# Shaping a nanobody against a phosphoglycolate phosphatase

A tryptophan stands out on one helix of phosphoglycolate phosphatase from Acidobacteriota, in a neighborhood of leucines, glutamates and short loops. This enzyme is the target, and the binder is a 113-residue nanobody. Every structure and every change in binding described here is a computational prediction, not an experimental observation.

Target sequence: MIFRAAVFDLDGTLLDSYAGIHDALSDVLAHFERPTVTIAEARRLVGHGLEALIAKVLPEELREEGVRRFRFRYKVNAPTLTTLMPGAELVVSELWRRGVRLAIASNKPAVFSRQLLAGFGLAELFTFIGGPDLGYREKPDPSMVLAALQAIRASPAETLFVGDMTVDVATARAAGLPIAVVPEGSSTREELEALRPDYLLSALTDVLGLFDEPGGREPGGGGGGGGGGGGAGTPLPGA

Starting nanobody: DVQLVESGGGLVQPGGSLRLSCAASESFFSRRLMAWYRQGPGEQRELVAVIFPSGFANYADSVKGRFTISRDNAKNMVYLLMSNLRPEDTAVYYCNRGRERPWGQGTQVTVSS

The predicted pose of the binder on its target:
Amino acid sequence: MIFRAAVFDLDGTLLDSYAGIHDALSDVLAHFERPTVTIAEARRLVGHGLEALIAKVLPEELREEGVRRFRFRYKVNAPTLTTLMPGAELVVSELWRRGVRLAIASNKPAVFSRQLLAGFGLAELFTFIGGPDLGYREKPDPSMVLAALQAIRASPAETLFVGDMTVDVATARAAGLPIAVVPEGSSTREELEALRPDYLLSALTDVLGLFDEPGGREPGGGGGGGGGGGGAGTPLPGA
Amino acid sequence: DVQLVESGGGLVQPGGSLRLSCAASESFFSRRLMAWYRQGPGEQRELVAVIFPSGFANYADSVKGRFTISRDNAKNMVYLLMSNLRPEDTAVYYCNRGRERPWGQGTQVTVSS
């Protein structure tokens, strides 16, 4: 019932990172004289890791160089092209103020995650910033989330996973965490509803209500659909 | 080298105002979340307010609407404007980034009639 910890995804959850990803991807595609993609198309490619992203747009023989080129361009340009998702500063600072333990579990390389979060003053609020470059298998494998739980000294039952993609739902379930999903990231609302997440939020800020004191509230009906943000900030975690 | 120098504390009557200042070294301050904490007699240090490099601020419930945190990124300064002070605001006030050591000496605020 009471959450004492949170594990966040980054791209589409806390970071509006799609312009920076699109820029680096476009640079790679232009270099190899391949057709460009729109930012909307790039958004649909995000979430499965850098190698998977490059594999979707380049033949095998070009992928190693494509990854190197993407990393170089992204390191240089992402800091100016990335903004926070609406409500990220409020949610992270308020949970931190309440003593909630915080971690990042993302298929984005941890080196980039740390760089971007540091630029917003957020990096120090997270005890664990995970990524595949630290040796963890990519989501939906639970190993990164399990490492996060160990680092923040929290059990799965007291920890909420917050993400924006179907892969986040799968990851949370594999690790035994309740899952809250936010709209306006990489997966559509329809895709997320179909997976019946524990919480389907109308906005990132609705997460705060899931950490409110347990007094007097009983778990409500869980489950899909429920559009609208109205009640999202209030219910305790439940089925 | 890390330097934190808090100032601006003092004795004030209930309902009064004070403005606290914190000077920090550039390496400690730059591009970092900064915060004010306070510690009353026999109490644990508690968070009062935070401010991001962007200027976004968040506050403890007990001070919201009465205290304002601000920062000057060019001067590496953080401020806490305290209004409508109450006896329960009596504490030593500290600035820092996150919850890290080191801590400065702090500045004493005493609200007493």

Numbering is sequential along each chain and follows no antibody scheme. Substitutions are always in the binder, and each variant is compared with its parent, the best design up to that point. The starting nanobody cannot be placed on the target with confidence.

## 1. p.Val50Leu, p.Ser54Asp and p.Arg97Tyr

This combination is predicted to bind worse than the starting design. In CDR2, Leu50 lengthens a hydrophobic side chain and Asp54 puts a negative charge where a small hydroxyl was. In CDR3, Tyr97 trades a positive charge for an aromatic ring. Neither design has a reliable placement, so no contact explains the loss, and the variant is dropped.

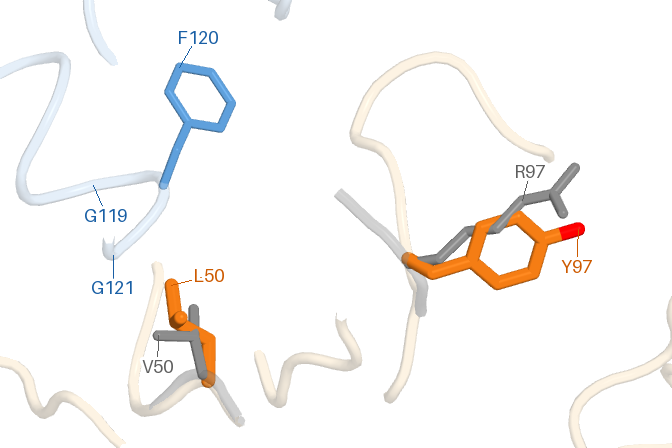
p.Val50Leu and p.Arg97Tyr near target Gly119, Phe120 and Gly121, with the old binder laid onto the new pose, old side chains gray, new ones orange and target residues blue. These views use one predicted model apiece and draw its polar contacts as dashes; the description keeps to bonds found in a majority of the models.

## 2. p.Tyr59Trp, p.Arg97Lys and p.Arg99Tyr

Computed binding goes down. Trp59 enlarges an aromatic residue in CDR2, while CDR3 gives up both of these arginines: Lys97 keeps the charge with fewer hydrogen-bond donors, and Tyr99 removes it. The binding mode stays uncertain and the three effects cannot be separated. The parent is kept.

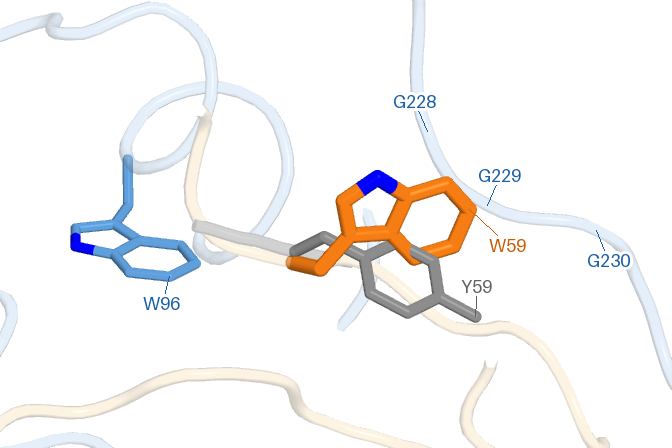
p.Tyr59Trp with target Trp96 and Gly228 to Gly230, the old binder superposed on the new pose.

## 3. p.Phe52Leu, p.Phe56Tyr and p.Asn58Asp

These three CDR2 substitutions are together computed to be unfavorable. Leu52 is still hydrophobic but lacks the flat ring, Tyr56 adds a hydroxyl, and Asp58 turns a neutral amide into an acid. Each is fairly conservative, yet the set is not carried forward. Without a dependable pose, the cause is unknown.

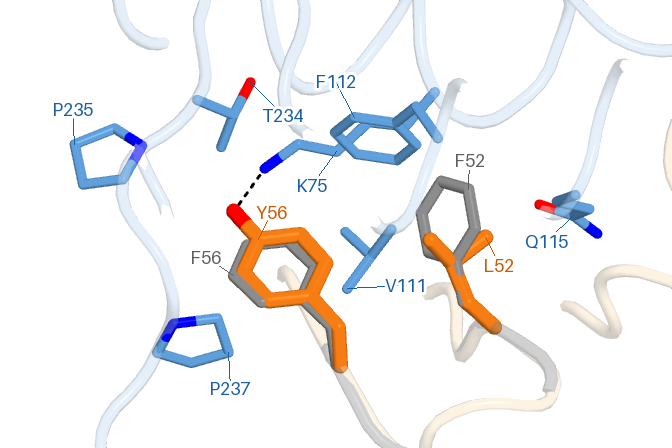
p.Phe52Leu and p.Phe56Tyr near target Lys75, Val111, Phe112 and Gln115, with the old binder overlaid on the new pose.

## 4. p.Phe56Ile, p.Arg99Met and p.Glu100Arg

The modelled interaction gets weaker. Ile56 replaces a CDR2 ring with a branched aliphatic group. In CDR3, Met99 removes a positive charge and Arg100 reverses a negative one. The nanobody still finds no well-defined position, so there are no contacts to interpret, and the parent stands.

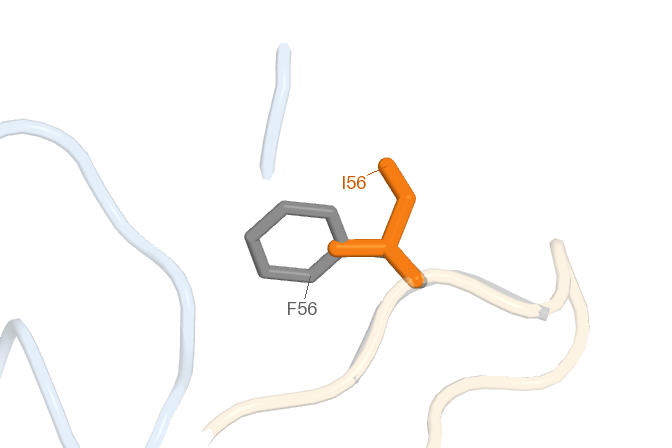
p.Phe56Ile, with the old binder laid onto the new pose and no target residue close enough to draw.

## 5. p.Leu33Gln, p.Phe52Tyr and p.Pro53Ala

The trio is predicted to be harmful. Gln33 in CDR1 and Tyr52 in CDR2 both add polarity to hydrophobic positions, and Ala53 releases the backbone restraint of a proline. Any of these could matter, but the placement is too uncertain to tell. None is retained.

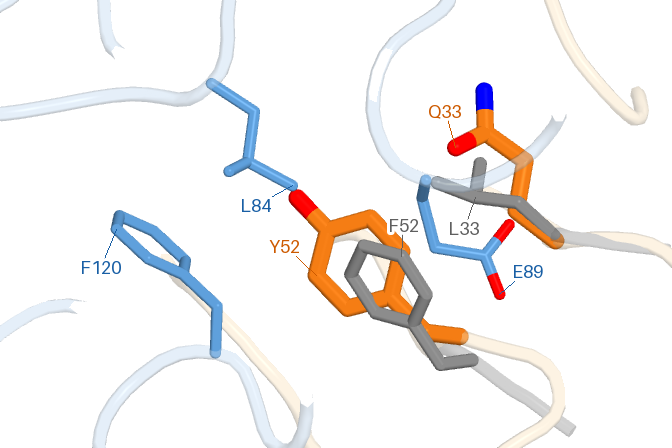
p.Phe52Tyr and p.Leu33Gln near target Leu84, Glu89 and Phe120, the old binder superposed on the new pose.

## 6. p.Asn58His

This variant is predicted to bind worse. Histidine can donate and accept hydrogen bonds, as asparagine does, but from a bulkier ring with different geometry. The loss belongs to this one CDR2 substitution, although no trustworthy contacts show why. Asn58 stays.

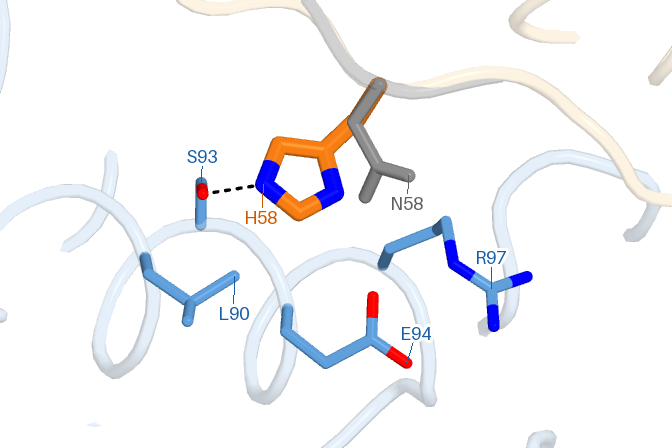
p.Asn58His beside target Leu90, Ser93, Glu94 and Arg97, with the old binder overlaid on the new pose.

## 7. p.Phe56Arg

With arginine at this CDR2 position, computed binding goes down. A flat hydrophobic ring becomes a long, charged chain that is costly to bury. A preference for the ring would also fit variants 3 and 4, but that is an inference made without a settled pose. Phe56 remains.

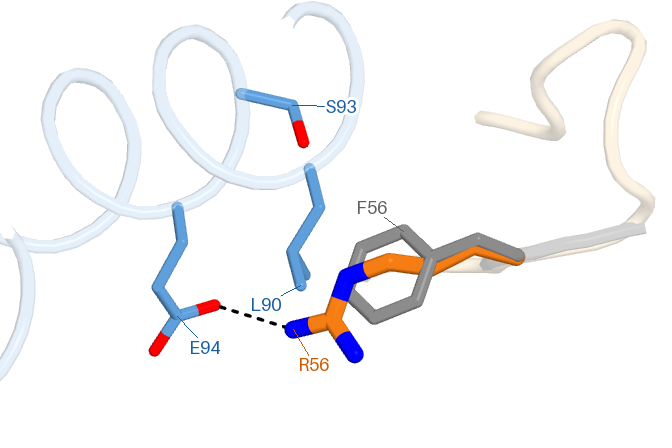
p.Phe56Arg beside target Leu90, Ser93 and Glu94, the old binder laid onto the new pose.

## 8. p.Ser54Ala

The substitution is computed to be unfavorable. Alanine differs from serine only in lacking the hydroxyl, which suggests that this group is useful in CDR2. Neither model is secure enough to identify a partner for it, and Ser54 is kept.

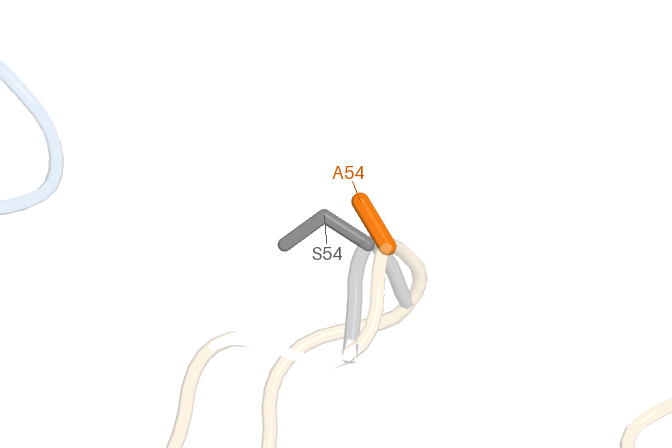
p.Ser54Ala, with the old binder superposed on the new pose and no target residue within drawing distance.

## 9. p.Arg32Asp, p.Leu33Ile and p.Glu100Pro

Together, these make the modelled interaction weaker. In CDR1, Asp32 reverses a charge and Ile33 moves a branch closer to the backbone. Pro100 removes an acid from CDR3 and stiffens the loop. The pose is again unresolved, leaving the result unexplained and the starting design still the parent.

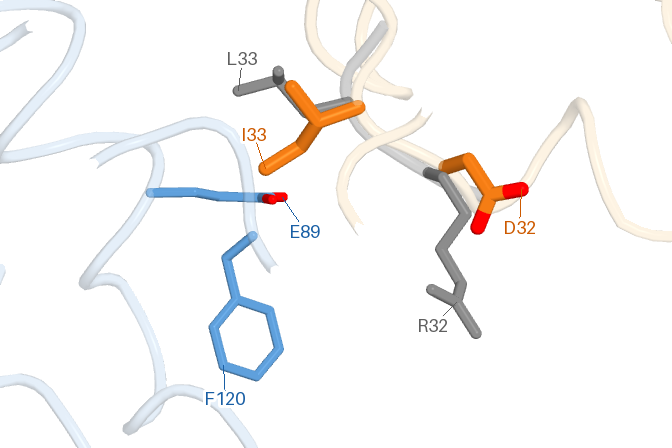
p.Leu33Ile and p.Arg32Asp near target Glu89 and Phe120, with the old binder overlaid on the new pose.

## 10. p.Glu100Gly

This substitution is predicted to be helpful, and the variant becomes the parent. The nanobody now has a placement that can be read, although Gly100 itself makes no consistent contact with the target.

The benefit is therefore probably indirect. Glycine removes a negative charge and lets CDR3 adopt backbone angles that other residues disfavor. Arg100 and Pro100 also removed the acid without a gain, which would fit a need for small size or flexibility, but both came with other substitutions.

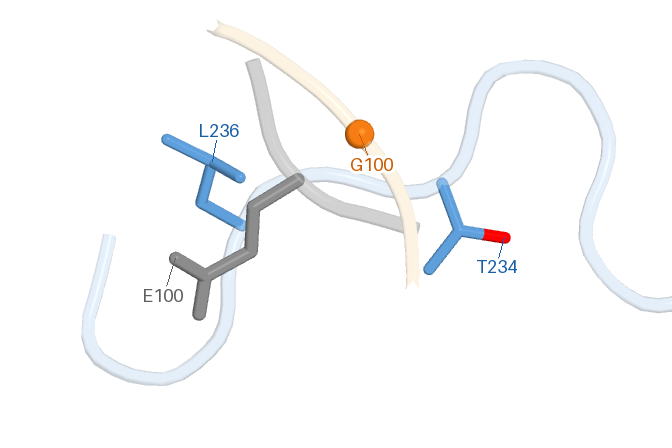
p.Glu100Gly with target Thr234 and Leu236, the old binder laid onto the new pose.

## 11. p.Arg31Lys, p.Tyr59Lys and p.Gly98Pro

Computed binding goes up by a large margin, and all three substitutions are carried forward. The clearest local change is in CDR3. Gly98 only grazed target Trp96, whereas Pro98 rests against both Trp96 and Leu125. Proline offers a compact nonpolar ring that suits an indole and a leucine, and it may also hold the loop in shape. The pose shifts, and binder Arg99 gains a hydrogen bond to target Thr127.

The other two positions remain peripheral. Lys31 in CDR1 brushes target Ala118 and Gly121, as the arginine did, and now Gly119 too. Lys59 in CDR2 is as marginal against target Arg97 as the tyrosine was. The contacts make Pro98 the likeliest contributor, but this variant does not isolate it.

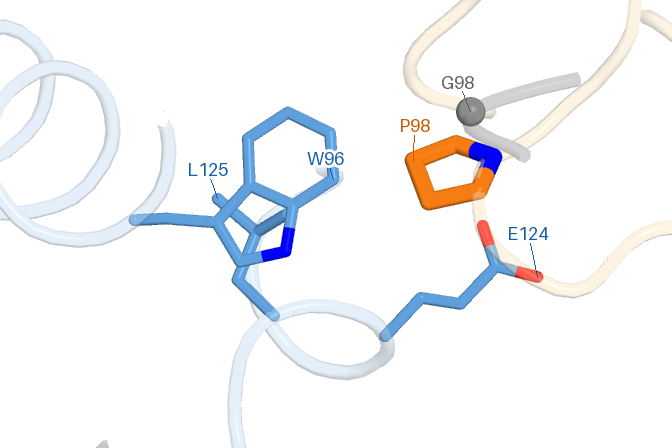
p.Gly98Pro with target Trp96, Glu124 and Leu125.

## 12. p.Lys59Tyr, p.Pro98Gly and p.Gly100Glu

The modelled interaction gets much weaker with these three reversions. Gly98 loses the proline's contact with target Leu125 and only skims Trp96. Glu100 lies at the edge of target Glu124, where like charges may repel, while Tyr59 keeps the same faint contact with target Arg97.

The pose shifts as well. Binder Arg97 loses its salt bridge to target Glu124, and binder Arg99 gives up its hydrogen bond to Thr127 and leans on Trp96 instead. That new contact evidently does not compensate. The CDR3 residues seem to work as a unit, though the loss cannot be assigned to one reversion. The parent remains variant 11.

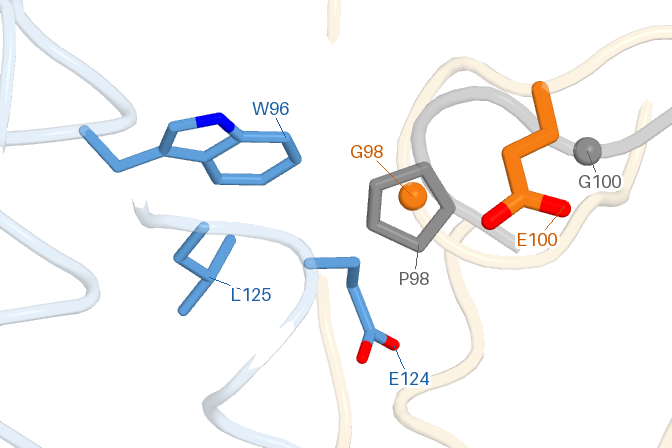
p.Pro98Gly and p.Gly100Glu with target Trp96, Glu124 and Leu125.

## 13. p.Arg32Lys, p.Leu33Ala and p.Ala57Thr

This variant is predicted to bind better and replaces the parent. In CDR1, Arg32 lightly touched target Glu124, and Lys32 lightly touches Gly121 instead. Leu33 sat against target Gly121 and Leu125, whereas Ala33 retains only a glancing contact with Gly121. Position 57 in CDR2 has no lasting contact as either alanine or threonine, and binder Phe52 loses its contact with target Glu89.

The contacts do not explain the gain, since they mostly diminish. A smaller residue at position 33 might let neighboring loops settle more comfortably, which would fit the lack of improvement with the larger Gln33 and Ile33. None of those substitutions was tested alone, however.

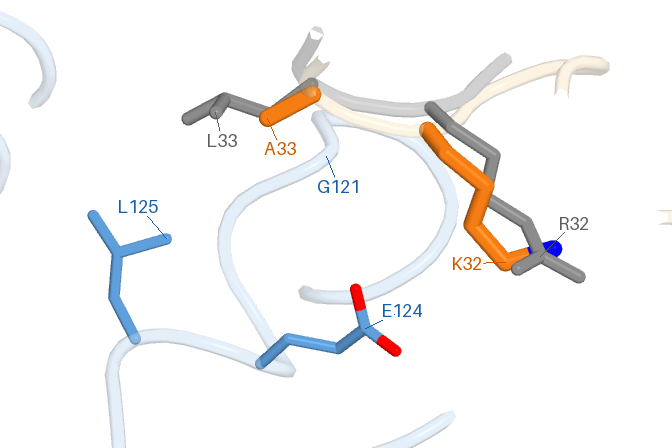
p.Leu33Ala and p.Arg32Lys with target Gly121, Glu124 and Leu125.

## 14. p.Pro53Leu, p.Phe56Lys and p.Lys59Tyr

These CDR2 substitutions are computed to be strongly unfavorable. In the parent, Pro53 fits against target Phe120 and Gly121, Phe56 covers Glu89 and Leu90, and Lys59 just reaches target Arg97. The variant can no longer be placed reliably.

Leu53 is larger than proline and lacks its backbone restraint. Lys56 might seem a good partner for target Glu89, but it removes the ring that covered Leu90, echoing the result with Arg56. These two are more plausible causes than Tyr59, which earlier poses accommodated, but their shares are unknown. The parent is kept.

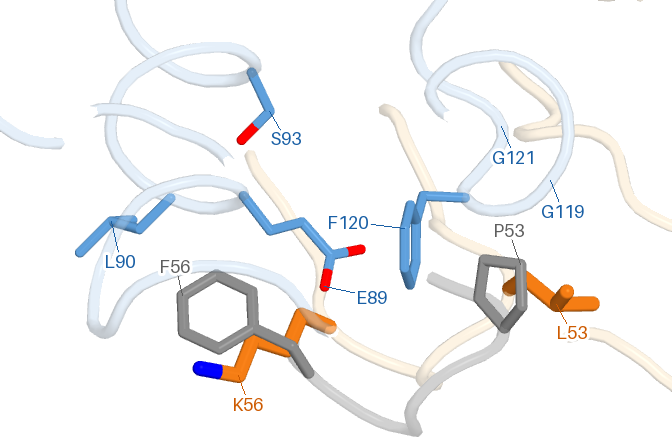
p.Phe56Lys and p.Pro53Leu with target Glu89, Leu90, Ser93 and Gly119 to Gly121.

## What the target wants from a binder

The best design overall is variant 13, which has a confidently modelled interface and is predicted to bind far better than the start. It carries p.Arg31Lys, p.Arg32Lys, p.Leu33Ala, p.Ala57Thr, p.Tyr59Lys, p.Gly98Pro and p.Glu100Gly.

Final nanobody: DVQLVESGGGLVQPGGSLRLSCAASESFFSKKAMAWYRQGPGEQRELVAVIFPSGFTNKADSVKGRFTISRDNAKNMVYLLMSNLRPEDTAVYYCNRPRGRPWGQGTQVTVSS

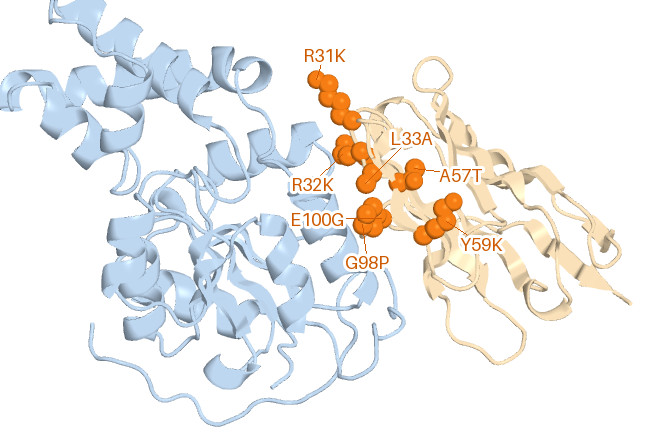
The whole final complex, with the target pale blue, the binder pale orange and side chains that differ from the start as orange spheres.

The predictions favor nonpolar cover for target Trp96 and Leu125. Binder Leu47 in the framework, Val50 and Pro98 gather around the tryptophan, with Leu47 also meeting target Arg97 and Pro98 reaching Leu125. Binder Phe52 lies across target Ser93, Gly121, Leu122 and Leu125. The favored design also keeps the compact Pro53 against target Phe120 and Gly121, and the aromatic Phe56 against Glu89 and Leu90.

Around this core, the models favor hydrogen-bond donors and positive charge in specific places. In CDR2, the small, neutral Ser54 bonds to target Glu89, and Asn58 bonds to Ser93 and Glu94. In CDR3, binder Arg97 lies along target Glu124 and forms a salt bridge with it, while Arg99 hydrogen-bonds to the Glu124 backbone and to Thr127. Glycine is preferred at binder position 100, apparently for what it allows the loop to do.

The predictions argue against a positive charge at binder position 56, alanine at 54, histidine at 58 and glutamate at 100, each compared singly, though against a design with an uncertain pose. Replacing Phe52, Pro53, Pro98 or either of the arginines at 97 and 99 also looks unpromising, on evidence from combined substitutions only.